Biochemist: The target is UPF0102 protein COT51_01725 from Katanobacteria.

Target sequence: MFAGRNFIISATGLEKRRVKLTLESKFPNLNQNMATYSKTEVGRLGEEIALDFLIKKGYRFIEKNWRFKDFGEIDIVFVKGDKLIFAEVKTQIGSSYKEPEEAVDERKIRALSRTGWVYSETHPELPPSLRIDVVGIILNEDLSLSKINLFENVFEENG

Starting minibinder: MSQEEIEEALEEARQIKKDFEELKKKGQLTEEIEDKSFKALLRILRRILISPKASKKQKDEIMKIFEEFLKKMEEQ

Predicted starting complex, target first:
Amino acid sequence: MFAGRNFIISATGLEKRRVKLTLESKFPNLNQNMATYSKTEVGRLGEEIALDFLIKKGYRFIEKNWRFKDFGEIDIVFVKGDKLIFAEVKTQIGSSYKEPEEAVDERKIRALSRTGWVYSETHPELPPSLRIDVVGIILNEDLSLSKINLFENVFEENG
Amino acid sequence: MSQEEIEEALEEARQIKKDFEELKKKGQLTEEIEDKSFKALLRILRRILISPKASKKQKDEIMKIFEEFLKKMEEQ
């Protein structure tokens, strides 16, 4: 469970509908071939959902799927205000007794913070204060959006 | 950076890695020490990588030092 400074933002019904319309525009065959979607494709869909959701909440997109050698990777990089934000996206299909964001524990946050330091040092034009946000996404069996929760500031370091 | 400054930075990086490994052997590492060592090496890496006078060999060396440090940091 994330530290007590987390702020949870859940998508509203209107926001879910808006995300659905955007996804159908970007992935026109989304609901036709559910059985052929691989785990990688589901993860990619989740990243597109998160990207669209966060942009509409005022996050400025920088890049996605950044890697530093075999050390680590960052799902999506954003800027908002004076913060460089690394978003970790966890997507699952269907309900379970565990939320998808529960897969992001303290070890994963620490590893991501270190990868984030590499990113920050190699991108000095971006804000030096960094933050990690987590996005949990649940898709229905037909890959429509069931739930999206944003956990802001699960880690923060002022530069 | 001058060539002298680049070589001094490389020697500093080697020393930070060596000191880190010694503290690890003594069981004296803390999270704070790990983070300080990581950030210090990362800053040296950046300085050398952006230097127009740094050779490919020098850039490869600092990257290797940093990668070896990362491996040691993650060992049990």

Structural biologist: The structures and binding outcomes are all computational estimates, and none has been measured.

Biochemist: What do the binder edits D35Y and F38Y do?

Structural biologist: The mutant scores far below the starting design. Originally, D35 forms a salt bridge with target R114 and touches target W117, while F38 nestles among the target's F71, R114, W117 and V118. The tyrosines remove a charge and may crowd this patch, but the mutant cannot be placed reliably, and neither edit can be blamed alone.

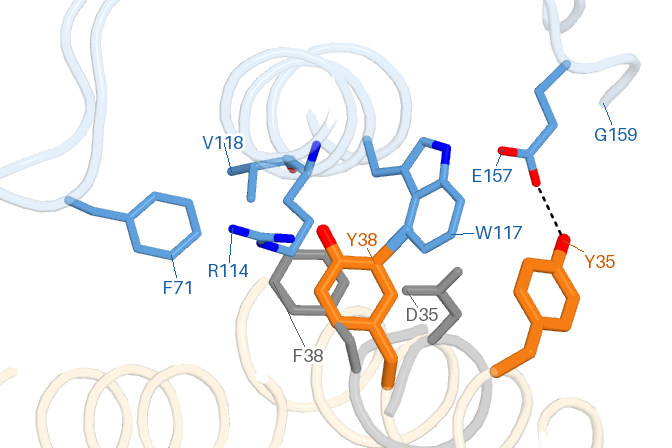
D35Y and F38Y are shown with old side chains in gray, new ones in orange, and target residues, including F71, R114, W117 and V118, in blue. Each close-up shows one of several predicted models, with close polar atoms joined by dashes; the discussion ignores those that don't recur across predictions.

Biochemist: What about M73D?

Structural biologist: Predicted affinity is lower than the starting design's. Methionine lies against target R114, whereas aspartate pairs with target R110 and R114. Meanwhile, binder F38 loses target V118 and binder R46 loses target P124, so the new salt bridges may not repay the lost packing.

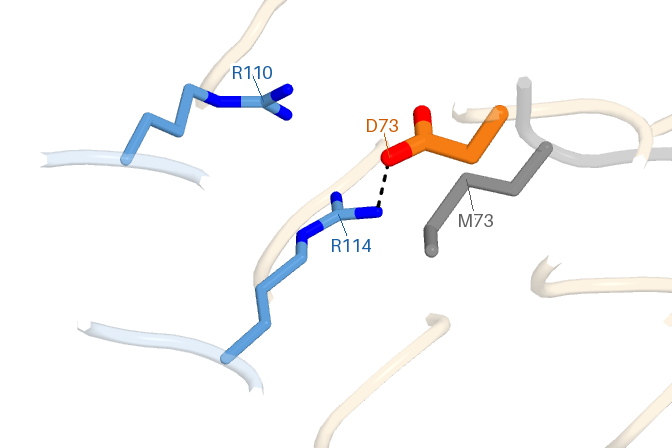
M73D is shown with target R110 and R114.

Biochemist: And E67A together with M73E?

Structural biologist: That pair is predicted to be strongly deleterious, so the starting design remains the current lead. It removes E67's salt bridge to target K69 and the methionine resting on target R114. No trustworthy binding arrangement emerges, which leaves the cause unclear.

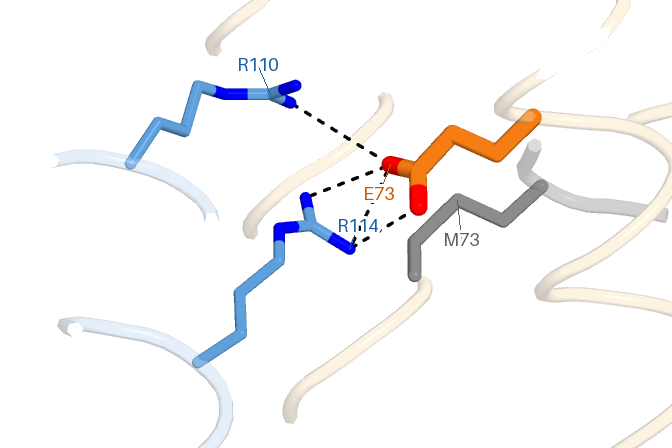
M73E appears beside target R110 and R114.

Biochemist: What does the charge reversal K64D do?

Structural biologist: It is predicted to stabilize the complex, and this mutant becomes the current lead. The lysine has no consistent partner, but aspartate forms a salt bridge with the target's loop residue K69, a plausible source of the gain. The binder also shifts: R46 pairs with target E121, and E67 reaches target F68 and the backbone of target D70. In exchange, binder E31 loses its salt bridge to target R110, and binder E34 and D35 lose theirs to target R114.

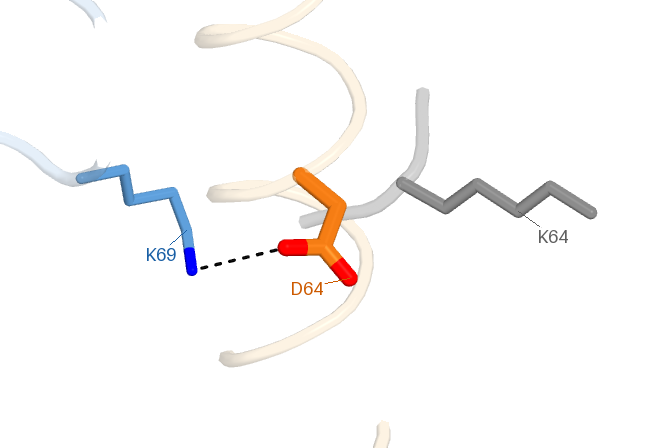
K64D is drawn with target K69.

Biochemist: How does R46H fare?

Structural biologist: It scores below the current lead and is dropped. Histidine touches target E121 and T122 but lacks arginine's salt bridge to that glutamate. The binder moves, gaining contacts with target R110 and R114 while losing some with target F68, K69 and V118, so the cost may be spread across the interface.

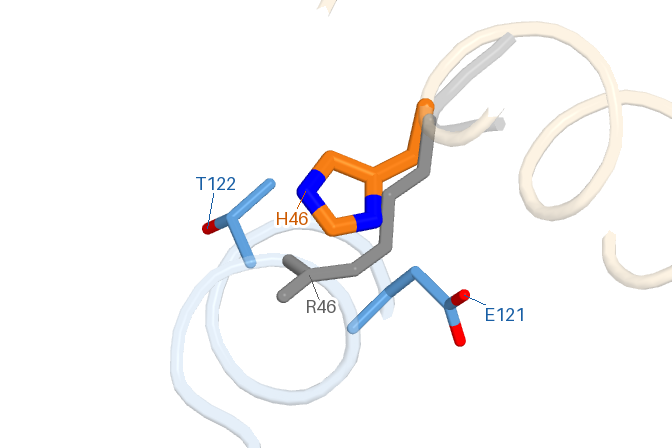
R46H is shown with target E121 and T122, with the old binder laid onto the new pose.

Biochemist: Suppose M63L is combined with E67A?

Structural biologist: Predicted affinity is higher, and both edits join the current lead. Leucine keeps methionine's contact with target F68. Alanine still meets target F68 and K69, giving up a backbone hydrogen bond to target D70 but also removing a negative charge beside that aspartate. Binder E74 gains a backbone hydrogen bond with target R107. Relieved repulsion may help in the shifted arrangement, though E67A isn't isolated and also belongs to the earlier deleterious pair.

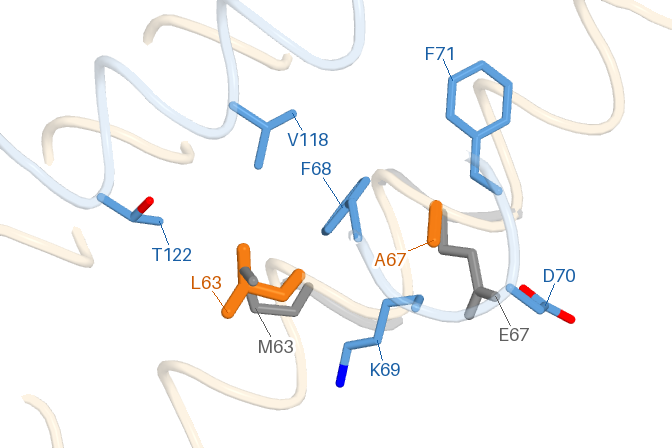
M63L and E67A are shown with target residues including F68, K69 and D70.

Biochemist: What happens with R46Q?

Structural biologist: It is predicted to destabilize the complex and isn't kept. Glutamine hydrogen-bonds to target E121 where arginine makes a salt bridge, and binder L42 loses touch with the same glutamate. A neutral amide seems a poorer partner for this acidic spot.

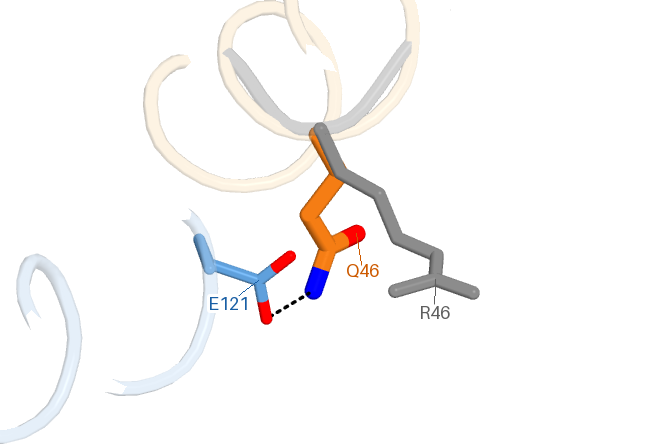
R46Q appears with target E121.

Biochemist: And R46H paired with E74A?

Structural biologist: Together they are predicted to be neutral, so the current lead stands. Histidine replaces the salt bridge to target E121 with a hydrogen bond. A74 only grazes target F71 and loses glutamate's links to target R107 and R114. The contacts don't explain why these losses are tolerated.

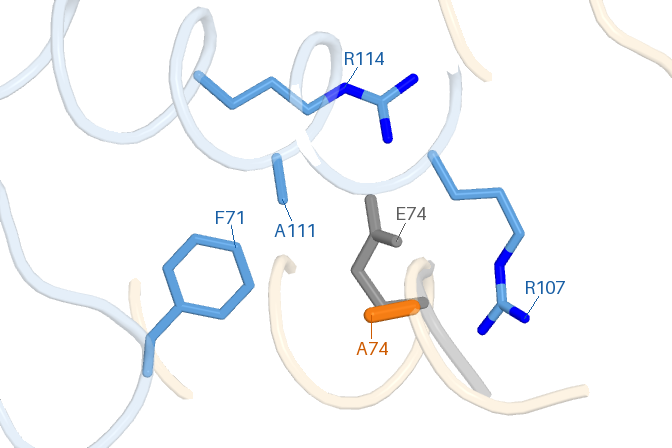
E74A is shown among target F71, R107, A111 and R114.

Biochemist: What about F38R with L45Q?

Structural biologist: This mutant scores far below the current lead, with no dependable placement on the target. Beforehand, F38 leans on target R114 and W117, while L45 just brushes target E121. Putting arginine beside target R114 could replace packing with repulsion, although the glutamine may contribute too.

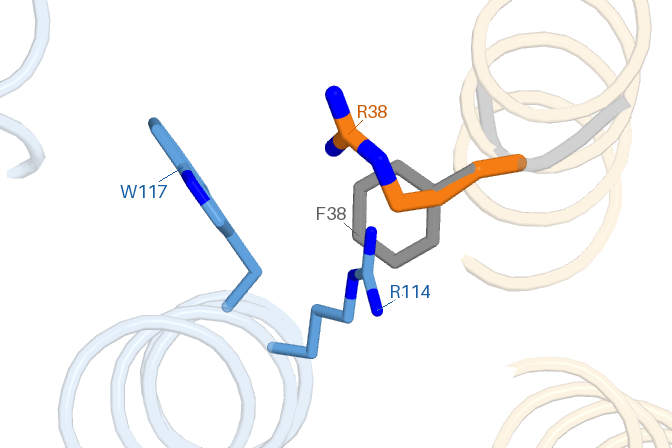
F38R is shown with target R114 and W117, with the mutant laid onto the earlier design's pose.

Biochemist: How do F66I and M73E do together?

Structural biologist: They are predicted to be beneficial, and both enter the current lead. Isoleucine keeps phenylalanine's contact with target F68 but releases target V118, which binder F38 picks up. E73 trades methionine's packing for salt bridges to target R110 and R114. Binder E34 and D35 each gain a bridge to that arginine pair, while binder E74 loses its hydrogen bond with target R107. Charge matching may help, but earlier mutants with an acid at 73 score below their parent, so any benefit seems to depend on the surrounding edits.

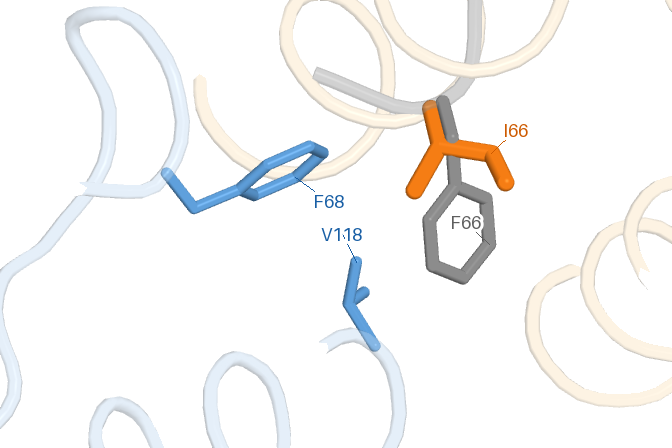
F66I is drawn with target F68 and V118.

Biochemist: What is the effect of R43S?

Structural biologist: Predicted affinity is essentially unchanged, and the edit isn't retained. Neither side chain engages the target consistently. Binder E74 recovers its backbone hydrogen bond with target R107, to no evident advantage.

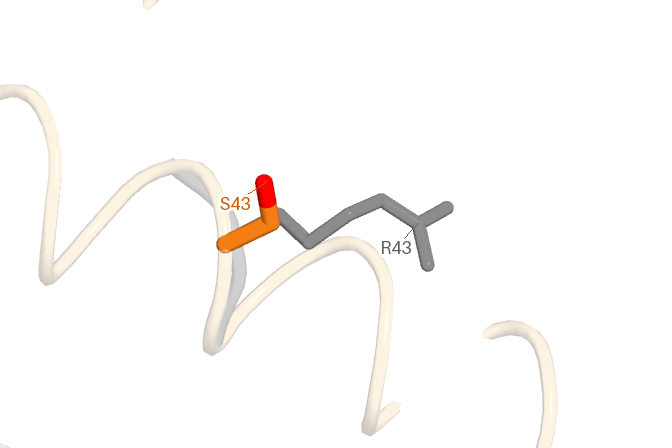
R43S is shown with no target residue near enough to draw.

Biochemist: And L49V?

Structural biologist: It scores about level with the current lead, which keeps its leucine. Either residue rests on target T122, so the smaller hydrophobic group seems sufficient. Added contacts from binder L45 to target V118 and T122, and from binder R46 to target P124, bring no clear gain.

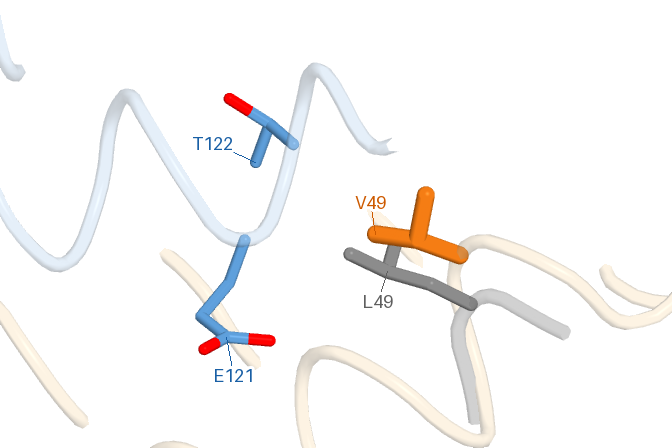
L49V appears with target E121 and T122.

Biochemist: What comes of F38A plus E73R?

Structural biologist: Predicted affinity is much lower than the current lead's. Alanine still touches target W117 but loses the ring's contacts with target R114 and V118. R73 puts a positive charge near target R114 in place of glutamate's salt bridges, and binder E34 loses target R110. Lost packing and repulsion probably both matter, but their shares can't be separated.

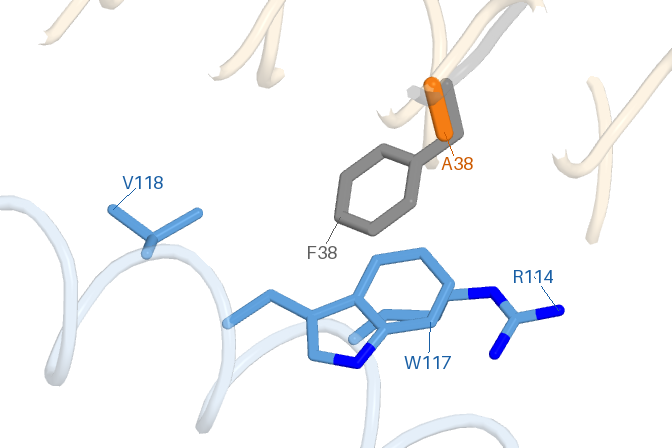
F38A is shown with target R114, W117 and V118.

Biochemist: How about R46H with I50R?

Structural biologist: The combination is predicted to be neutral and isn't carried forward. Histidine again offers target E121 a hydrogen bond instead of a salt bridge, and R50 skims target P124 where isoleucine has no lasting contact. Binder L49 gains target E121 as binder L42 loses target V118. Whether I50R compensates for the histidine is unresolved.

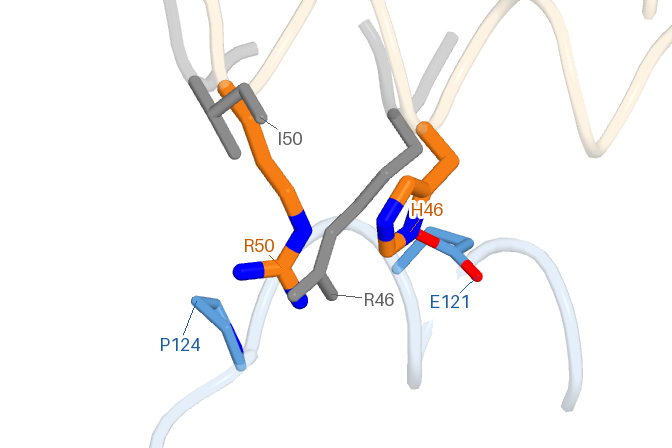
R46H and I50R are drawn with target E121 and P124.

Biochemist: What do E21K and E31R do?

Structural biologist: Predicted affinity hardly moves, leaving the current lead in place. Position 21 has no regular target partner either way. R31 lies against target R110, replacing a salt bridge with neighboring like charges. Perhaps this is tolerated because other binder acids already pair with that arginine.

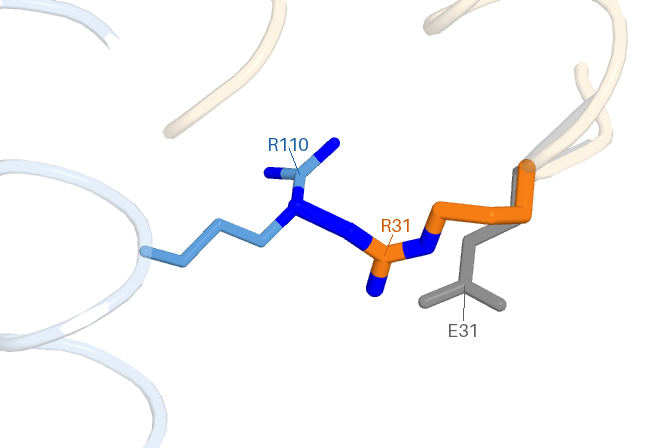
E31R is shown beside target R110.

Biochemist: And if E31R comes with A9G?

Structural biologist: That also scores on a par with the current lead and isn't adopted. Neither alanine nor glycine at 9, in the first helix, holds a target contact. R31 again exchanges the salt bridge for packing against target R110, suggesting that this bridge is dispensable.

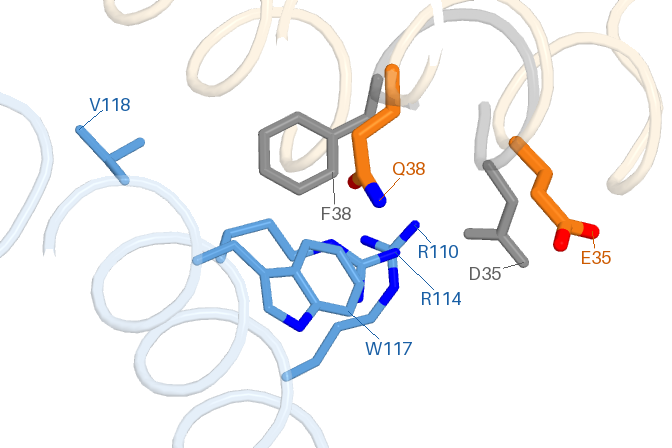
E31R appears with target R110.

Biochemist: What about D35E and F38Q?

Structural biologist: They are predicted to be deleterious and are set aside. D35 bridges target R110 and R114, but the longer glutamate finds no steady partner. Q38 keeps target W117 while losing target R114 and V118, and binder L42 also loses that valine. Keeping the charge at 35 does not preserve its contacts here, though either edit could be responsible.

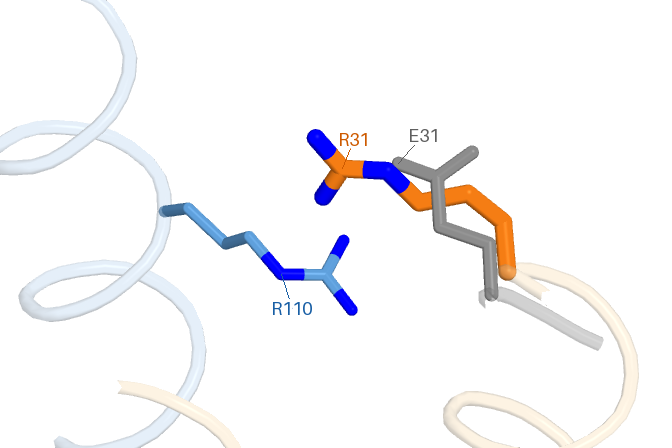
D35E and F38Q are shown with target R110, R114, W117 and V118.

Biochemist: How does I66R compare with the current lead?

Structural biologist: It is predicted to destabilize the complex greatly. Isoleucine sits against target F68, whereas the arginine mutant has no convincing bound arrangement. Since phenylalanine and isoleucine are both accommodated, this site probably needs a hydrophobic side chain.

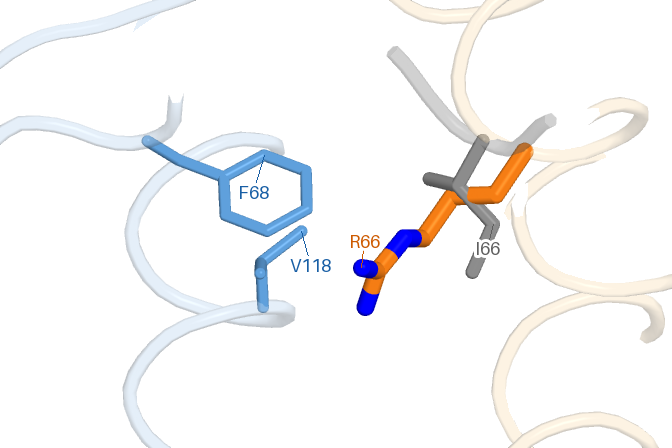
I66R is drawn with target F68 and V118.

Biochemist: Which design comes out best overall?

Structural biologist: The one carrying M63L, K64D, F66I, E67A and M73E. It scores far above the start, and its interface is predicted with confidence.

Final sequence: MSQEEIEEALEEARQIKKDFEELKKKGQLTEEIEDKSFKALLRILRRILISPKASKKQKDEILDIIAEFLKKEEEQ

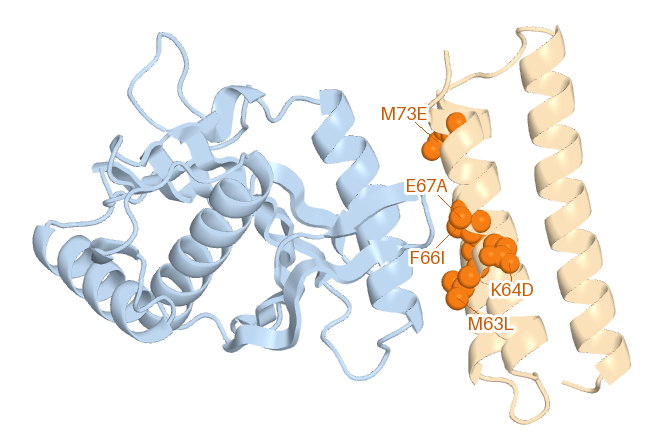
The whole final complex shows the target in pale blue and the binder in pale orange, with side chains that differ from the start as orange spheres.

Biochemist: So what does this target want from a binder?

Structural biologist: The predictions favor a hydrophobic center on the binder's second and third helices. F38 and L42 cover target W117 and V118, while binder L63, I66, A67 and L70 gather around target F68. At the edges they favor complementary charges: aspartate at 64 for target K69, arginine at 46 for target E121, and, in this final setting, D35 and E73 for target R110 and R114. Binder positions 9, 21, 31, 43 and 49 tolerate the substitutions tried.

They argue against arginine at 66, glutamine at 46, and replacing F38: every mutant lacking it scores below its parent, although each carries a second edit. Added salt bridges look most useful when the hydrophobic packing is preserved alongside them.